Scientist: The target is sulfide dehydrogenase from Candidatus Pelagibacterales: MKKNNFFYSLIVISILSFIPVKADQKFDLGKDLFLNKGNCAMCHMLADAQSSGMIGPNLNELRPDKMIIENVVKNGIGVMPAFEGMLSSEEIEAVAHYVSIAANN

The starting antibody Fv, numbered sequentially along each chain, is: VH: QVQLVQSGAEVKKPGSSVKVSCKASGGNFNNHVFHWVRQAPGQGLEYLGYIFPIPDIANYNEKFKGRVTITADKSTSTAYMELSSLRSEDTAVYYCARGRDNDNIYPLAYWGQGTMVTVSS VL: DVVMTQSPLSLPVTLGQPASISCRSSQSLLDLFGQTELYWFQQRPGQSPRRLIYKASNRDSGVPDRFSGSGSGTDFTLKISRVEAEDVGVYYCMQGVKVPFTFGQGTKLEIK

The predicted pose of the binder on its target:
Amino acid sequence: MKKNNFFYSLIVISILSFIPVKADQKFDLGKDLFLNKGNCAMCHMLADAQSSGMIGPNLNELRPDKMIIENVVKNGIGVMPAFEGMLSSEEIEAVAHYVSIAANN
Amino acid sequence: QVQLVQSGAEVKKPGSSVKVSCKASGGNFNNHVFHWVRQAPGQGLEYLGYIFPIPDIANYNEKFKGRVTITADKSTSTAYMELSSLRSEDTAVYYCARGRDNDNIYPLAYWGQGTMVTVSS
Amino acid sequence: DVVMTQSPLSLPVTLGQPASISCRSSQSLLDLFGQTELYWFQQRPGQSPRRLIYKASNRDSGVPDRFSGSGSGTDFTLKISRVEAEDVGVYYCMQGVKVPFTFGQGTKLEIK
């Protein structure tokens, strides 16, 4: 009887441990783009990325939603350049997915 | 006490190039956007483009595509604007400008003294 | 490009009287984050431009409180409550929404 309850508890913990892996190839791609190809970390603070850029707004304070991020990354705004042509539509969507989740932590 | 000190006036022939410097002090050069704006004699202001010294990204007014190059030298805290294939209508005062430290990158807060570039044969 | 249109282009003002400069943009200057990307500059004779107002209504440090900016969307106004001799010069509005940033034609303020 104790083995069944203990085994059930281990299964629940194991299931919860796999949820992040299931969900988020796009999150991982977006984070990689944020740090590398998009080089967003050089201008923006975002705690999940451990970025300390101070040129652009702190994304944890701004807390933009995904649709706004997609538009701004694609088209630019002010001194933030447009990334259309440098990043694909899929890559822009991945960065927006990552930032929208990470900024709201 | 932000200061932007520009290089001296230049007289150039048509078809040549000019490179104007803008040395910054009173802040962290790497944390700012540097802008270039020109003003033909008796005329208004015209935006040329900008550079982030880090990550070394420049963006240009498409009107000047292929003729303007904006660069930065982090080791000397100096921004540069080079204009090639000069024409008489490029005669203008060229200004560099910078945003403020703790604002949301609001452009053109601090201005250099200007550099007169005269293009004549 | 966003077209910025100023009026009047010439503004003679009696010393001590108010002045008002209008600026109109060809499209809204409200960005996706709710910020209004409109800027005002003063250029005194023989000097570099000086930023007076950022984000439509915020005075820069050291700008006298007789200067104020207002407006939203496409219509903006710079006001000087009492013109002083040192206010002589050309005033420009500028949009900061997209590169190239674009300026109005300028308004030349002079004392009559």

Colleague: All structures and binding effects here are predicted, not measured, and may be mistaken.

Scientist: How does heavy-chain Y50M/F52M compare with the starting baseline?

Colleague: It probably matches it, so the baseline stays. Met50 loses Tyr50's hydrogen bond to the target's Val79 backbone, and Met52 gives up target Cys43, Ile55 and Val79. Both methionines reach target Pro81, which may compensate.

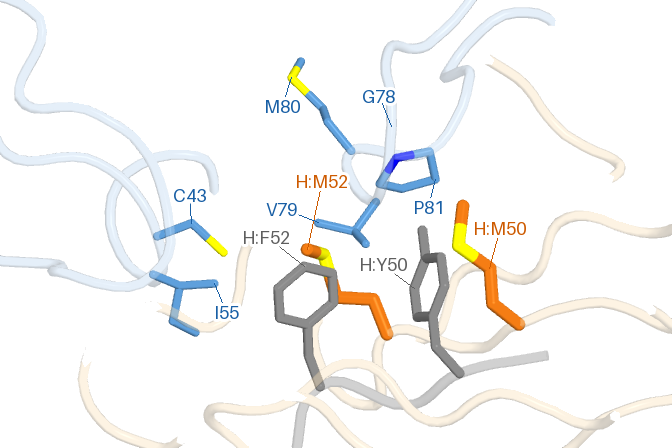
Heavy-chain Y50M/F52M, with old side chains gray, new ones orange, and target residues including Val79 and Pro81 blue. The close-ups each come from a single predicted structure, whose polar contacts are dashed; the text follows the consensus of the predictions, so the two can differ.

Scientist: What is expected from heavy-chain F52M with light-chain V97L?

Colleague: It is expected to enhance binding, and becomes the baseline. In CDR-H2, Met52 keeps target Ile55 and Val79 but leaves Cys43. In CDR-L3, Leu97 retains the backbone hydrogen bond with target Gly78. These contacts don't explain the gain, and neither mutation can take sole credit.

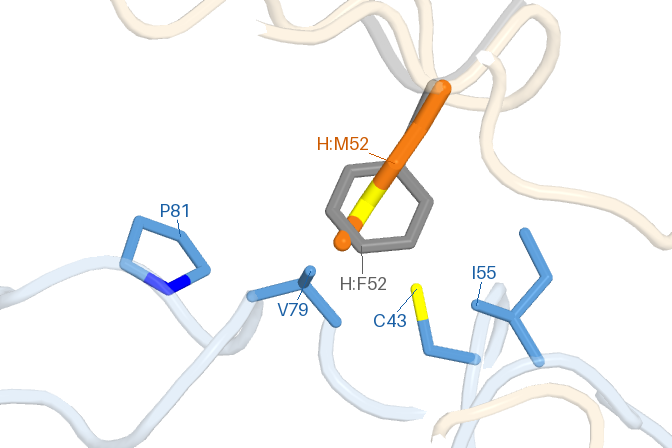
Heavy-chain F52M beside target Cys43, Ile55, Val79 and Pro81.

Scientist: Does binding shift with heavy-chain H32F?

Colleague: No shift is predicted. Either ring in this CDR-H1 position only grazes target Ile55.

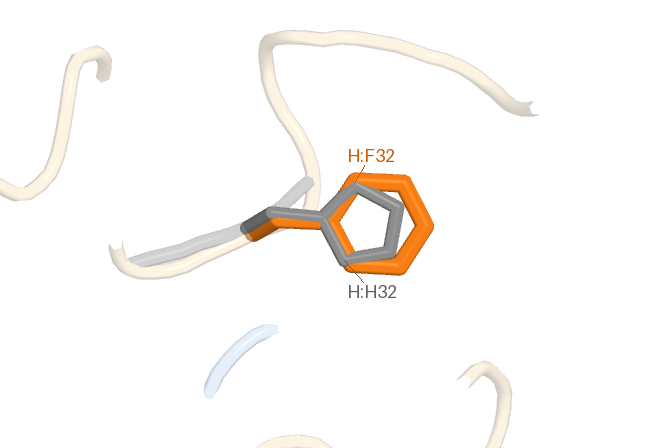
Heavy-chain H32F, with no target residue close enough to draw.

Scientist: How well does it bind after heavy-chain Y50F/N104D?

Colleague: Probably far less well. Phe50 lacks the hydroxyl that bonds to target Val79, and Asp104 in CDR-H3 loses faint contact with target Met54 and Ile55. Light-chain Phe33 also leaves target Ile77. Either mutation could be responsible.

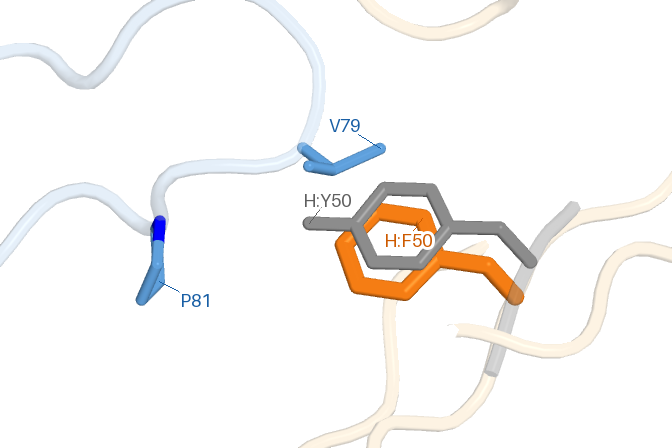
Heavy-chain Y50F beside target Val79 and Pro81.

Scientist: Would heavy-chain N30M/N104Y favor binding?

Colleague: No, predicted binding is about unchanged. Met30 skims target Ile55 as Asn30 did. Tyr104 meets target Pro57, and both it and heavy-chain Asp103 gain backbone hydrogen bonds with Ile55, to no apparent benefit.

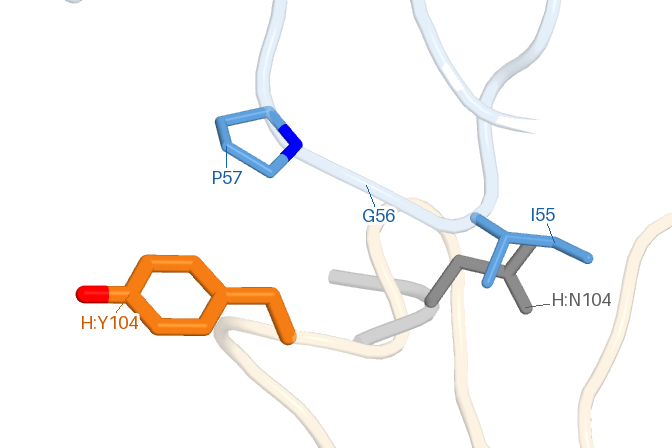
Heavy-chain N104Y near target Ile55, Gly56 and Pro57, with the old binder laid onto the new pose.

Scientist: Will heavy-chain Y50W bind worse?

Colleague: Yes, far worse in the prediction. Trp50 still rests against target Val79 but loses the hydrogen bond. A bulky, rigid ring may fit poorly here.

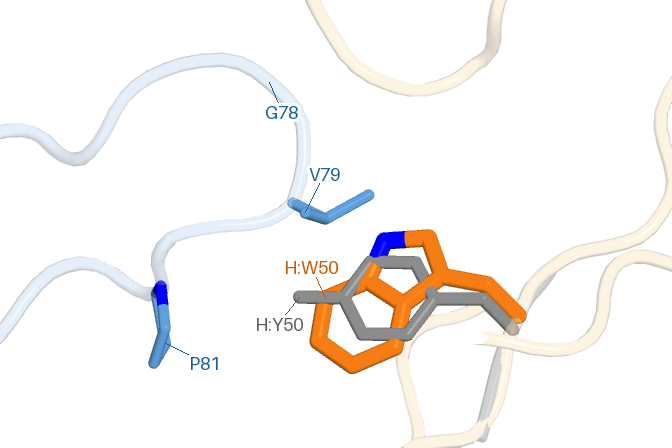
Heavy-chain Y50W beside target Gly78, Val79 and Pro81.

Scientist: How does light-chain D31S compare with the baseline?

Colleague: It probably performs about equally. Asp31 in CDR-L1 lies against target Ile77, while the smaller serine hardly reaches it. Neither the charge nor that close contact seems essential.

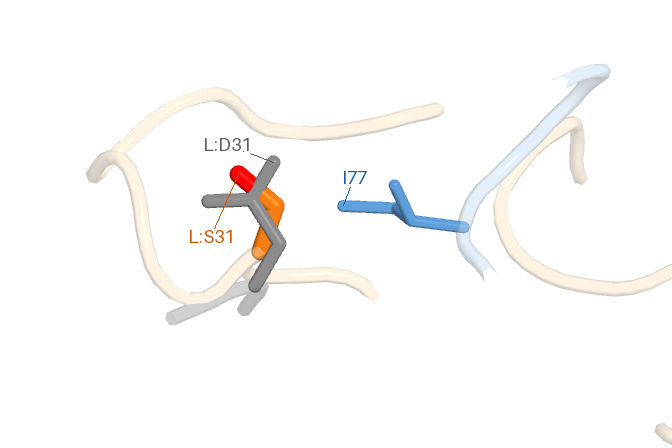
Light-chain D31S beside target Ile77.

Scientist: What should I expect from heavy-chain I105E?

Colleague: Essentially no effect on modelled binding. Ile105 in CDR-H3 only brushes target Ile55, Pro57 and Val79. Glu105 settles against Ile55 with a backbone-to-backbone hydrogen bond, but the cost of placing charge near a nonpolar surface may offset that.

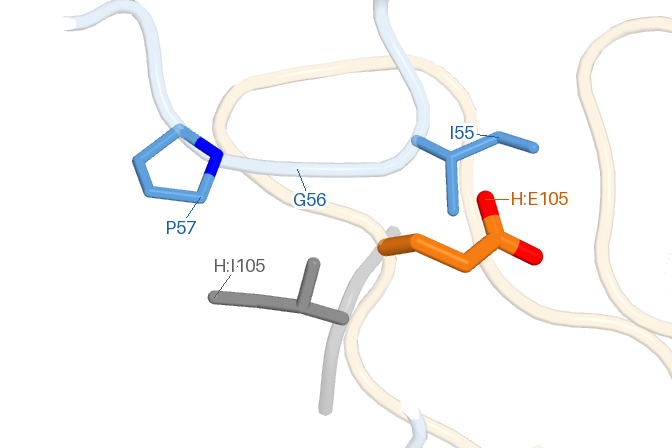
Heavy-chain I105E beside target Ile55, Gly56 and Pro57.

Scientist: How does binding shift, if at all, with heavy-chain Y50L?

Colleague: It is predicted to hold steady. Leu50 loses the hydrogen bond but still touches target Val79. Heavy-chain Met52 moves from Val79 to target Pro81, while heavy-chain Ile105 closes onto Val79. A smaller, nonaromatic side chain may permit repacking that makes up for the bond.

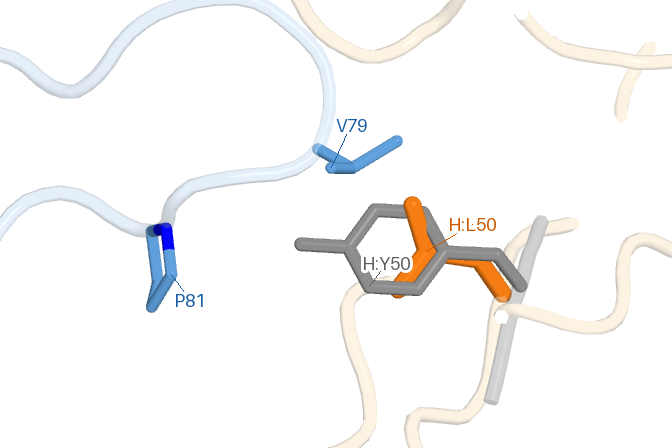
Heavy-chain Y50L beside target Val79 and Pro81.

Scientist: How well does the light-chain L97H candidate bind?

Colleague: Probably less well than the baseline. The backbone bond with target Gly78 survives, but light-chain Phe33 loses target Ile77. The more polar histidine may disturb the neighboring loop.

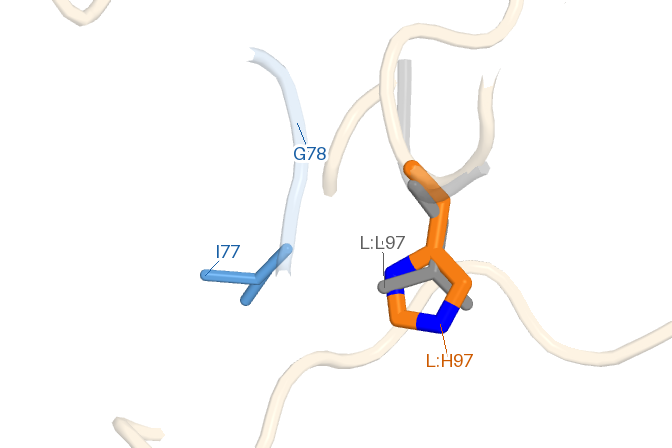
Light-chain L97H beside target Ile77 and Gly78.

Scientist: True or false: light-chain G96N would favor binding.

Colleague: False; computed binding stays about level. Like glycine, asparagine in this CDR-L3 position makes only glancing contact with target Gly78.

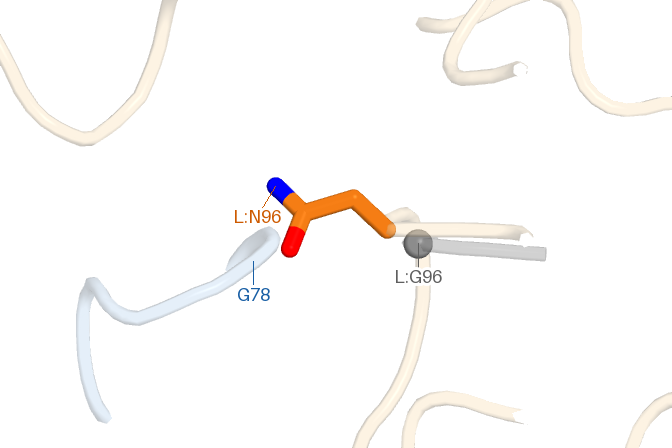
Light-chain G96N beside target Gly78.

Scientist: Is heavy-chain Y50F with light-chain D31S going to bind worse?

Colleague: Yes, it is predicted to. Phe50 loses the hydrogen bond to target Val79, and Ser31 loosens contact with target Ile77. Since D31S alone is tolerated, Y50F is the likelier cause. Perhaps the ring drops the bond without allowing the repacking seen with leucine.

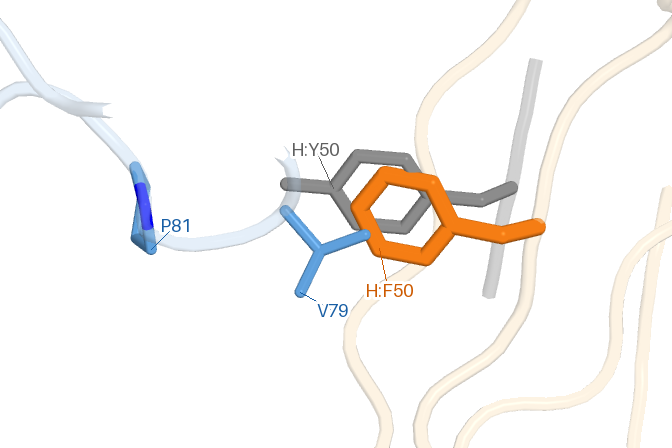
Heavy-chain Y50F near target Val79 and Pro81.

Scientist: How does heavy-chain N104Y alone compare?

Colleague: It probably matches the baseline. Tyrosine trades slight contact with target Met54 and Ile55 for a place against Pro57, apparently an even exchange.

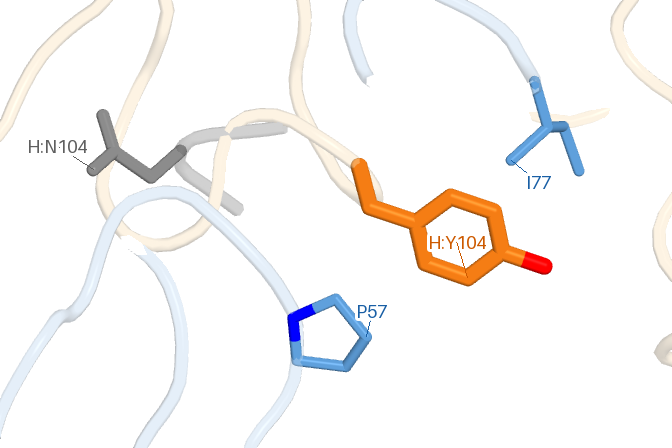
Heavy-chain N104Y near target Pro57 and Ile77, with the old binder laid onto the new pose.

Scientist: What is the expected effect of light-chain E37K?

Colleague: Stronger binding is expected, and this candidate becomes the baseline. Neither Glu37 nor Lys37 in CDR-L1 consistently touches the target, but heavy-chain Asn104 gains a hydrogen bond to the target's Ile55 backbone. The charge reversal may act indirectly by repositioning CDR-H3.

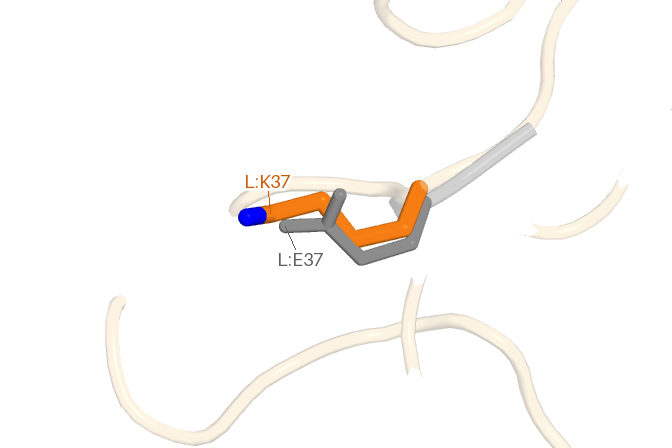
Light-chain E37K, with no target residue close enough to draw.

Scientist: Does heavy-chain N102W/N104M shift binding?

Colleague: Predicted binding shifts sharply downward. Trp102 loses Asn102's faint contact with target Met54. Met104 lies against Met54 and Ile55 but forfeits the hydrogen bond. That loss may matter, though tryptophan's bulk could also unsettle the loop.

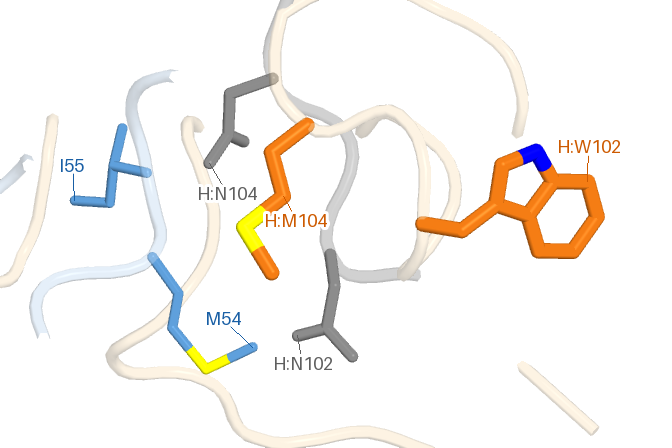
Heavy-chain N102W/N104M beside target Met54 and Ile55.

Scientist: After light-chain D31G, how well does it bind?

Colleague: Probably much less well. Gly31 pulls back from target Ile77 as serine does, but here light-chain Phe33 loses Ile77 too. Glycine's flexibility may loosen the loop that presents that ring.

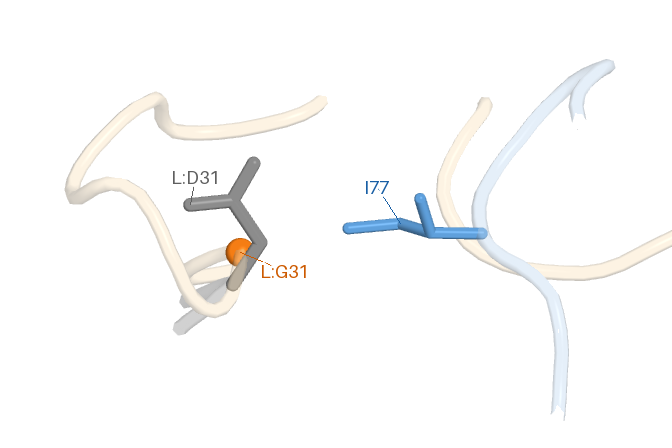
Light-chain D31G beside target Ile77.

Scientist: Would heavy-chain H35I favor binding?

Colleague: Yes, according to the prediction, so it joins the baseline. His35 in CDR-H1 just grazes target Val79, and Ile35 makes no lasting target contact. The contacts don't explain the gain; better packing inside the antibody is one possibility.

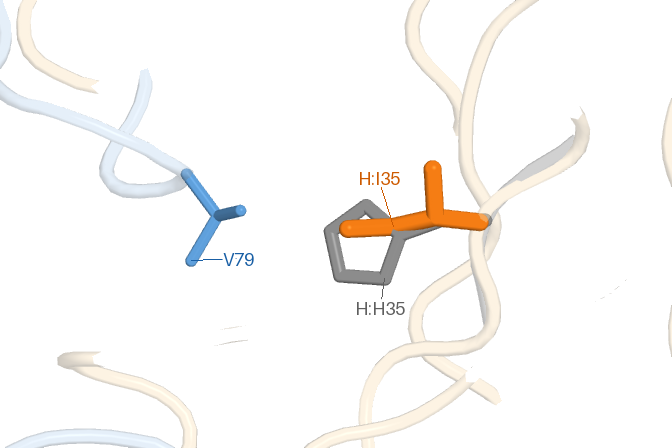
Heavy-chain H35I near target Val79.

Scientist: Which candidate is best overall?

Colleague: The one with heavy-chain H35I/F52M and light-chain E37K/V97L. It is predicted to bind far better than the start, with a confidently modelled interface: VH: QVQLVQSGAEVKKPGSSVKVSCKASGGNFNNHVFIWVRQAPGQGLEYLGYIMPIPDIANYNEKFKGRVTITADKSTSTAYMELSSLRSEDTAVYYCARGRDNDNIYPLAYWGQGTMVTVSS VL: DVVMTQSPLSLPVTLGQPASISCRSSQSLLDLFGQTKLYWFQQRPGQSPRRLIYKASNRDSGVPDRFSGSGSGTDFTLKISRVEAEDVGVYYCMQGLKVPFTFGQGTKLEIK

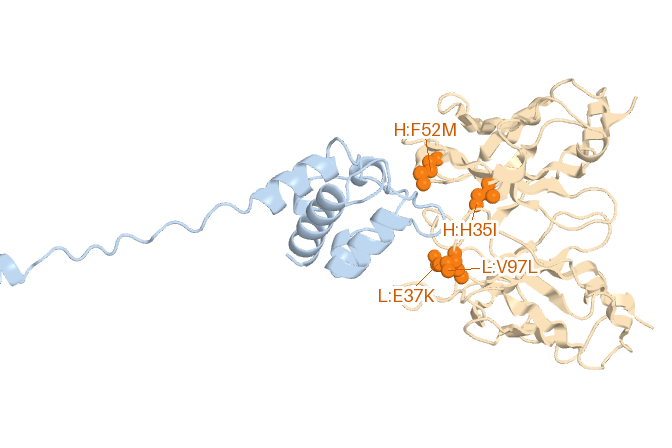
The whole final complex, with the target pale blue, the binder pale orange, and side chains that differ from the start as orange spheres.

Scientist: What does this target want from a binder?

Colleague: The predictions favor nonpolar packing combined with hydrogen bonds to the target's backbone. Heavy-chain Val33 and Met52 cover target Ile55 and Val79, heavy-chain Pro55 meets Met42 and Cys43, and light-chain Phe101 covers Gly78 and Val79. Light-chain Phe33 sets its ring against target Leu62, Ile68, Val72 and Ile77, and every candidate that loses its Ile77 contact fares worse.

The hydrogen bonds join heavy-chain Tyr50 to target Val79, heavy-chain Asn104 to Ile55, and the backbone of light-chain Leu97 to Gly78. Away from direct contact, the predictions prefer lysine at light-chain 37 and isoleucine at heavy-chain 35.

They tolerate leucine at heavy-chain 50 but disfavor tryptophan and probably phenylalanine. They also argue against glycine at light-chain 31, histidine at light-chain 97, and the heavy-chain N102W/N104M pair.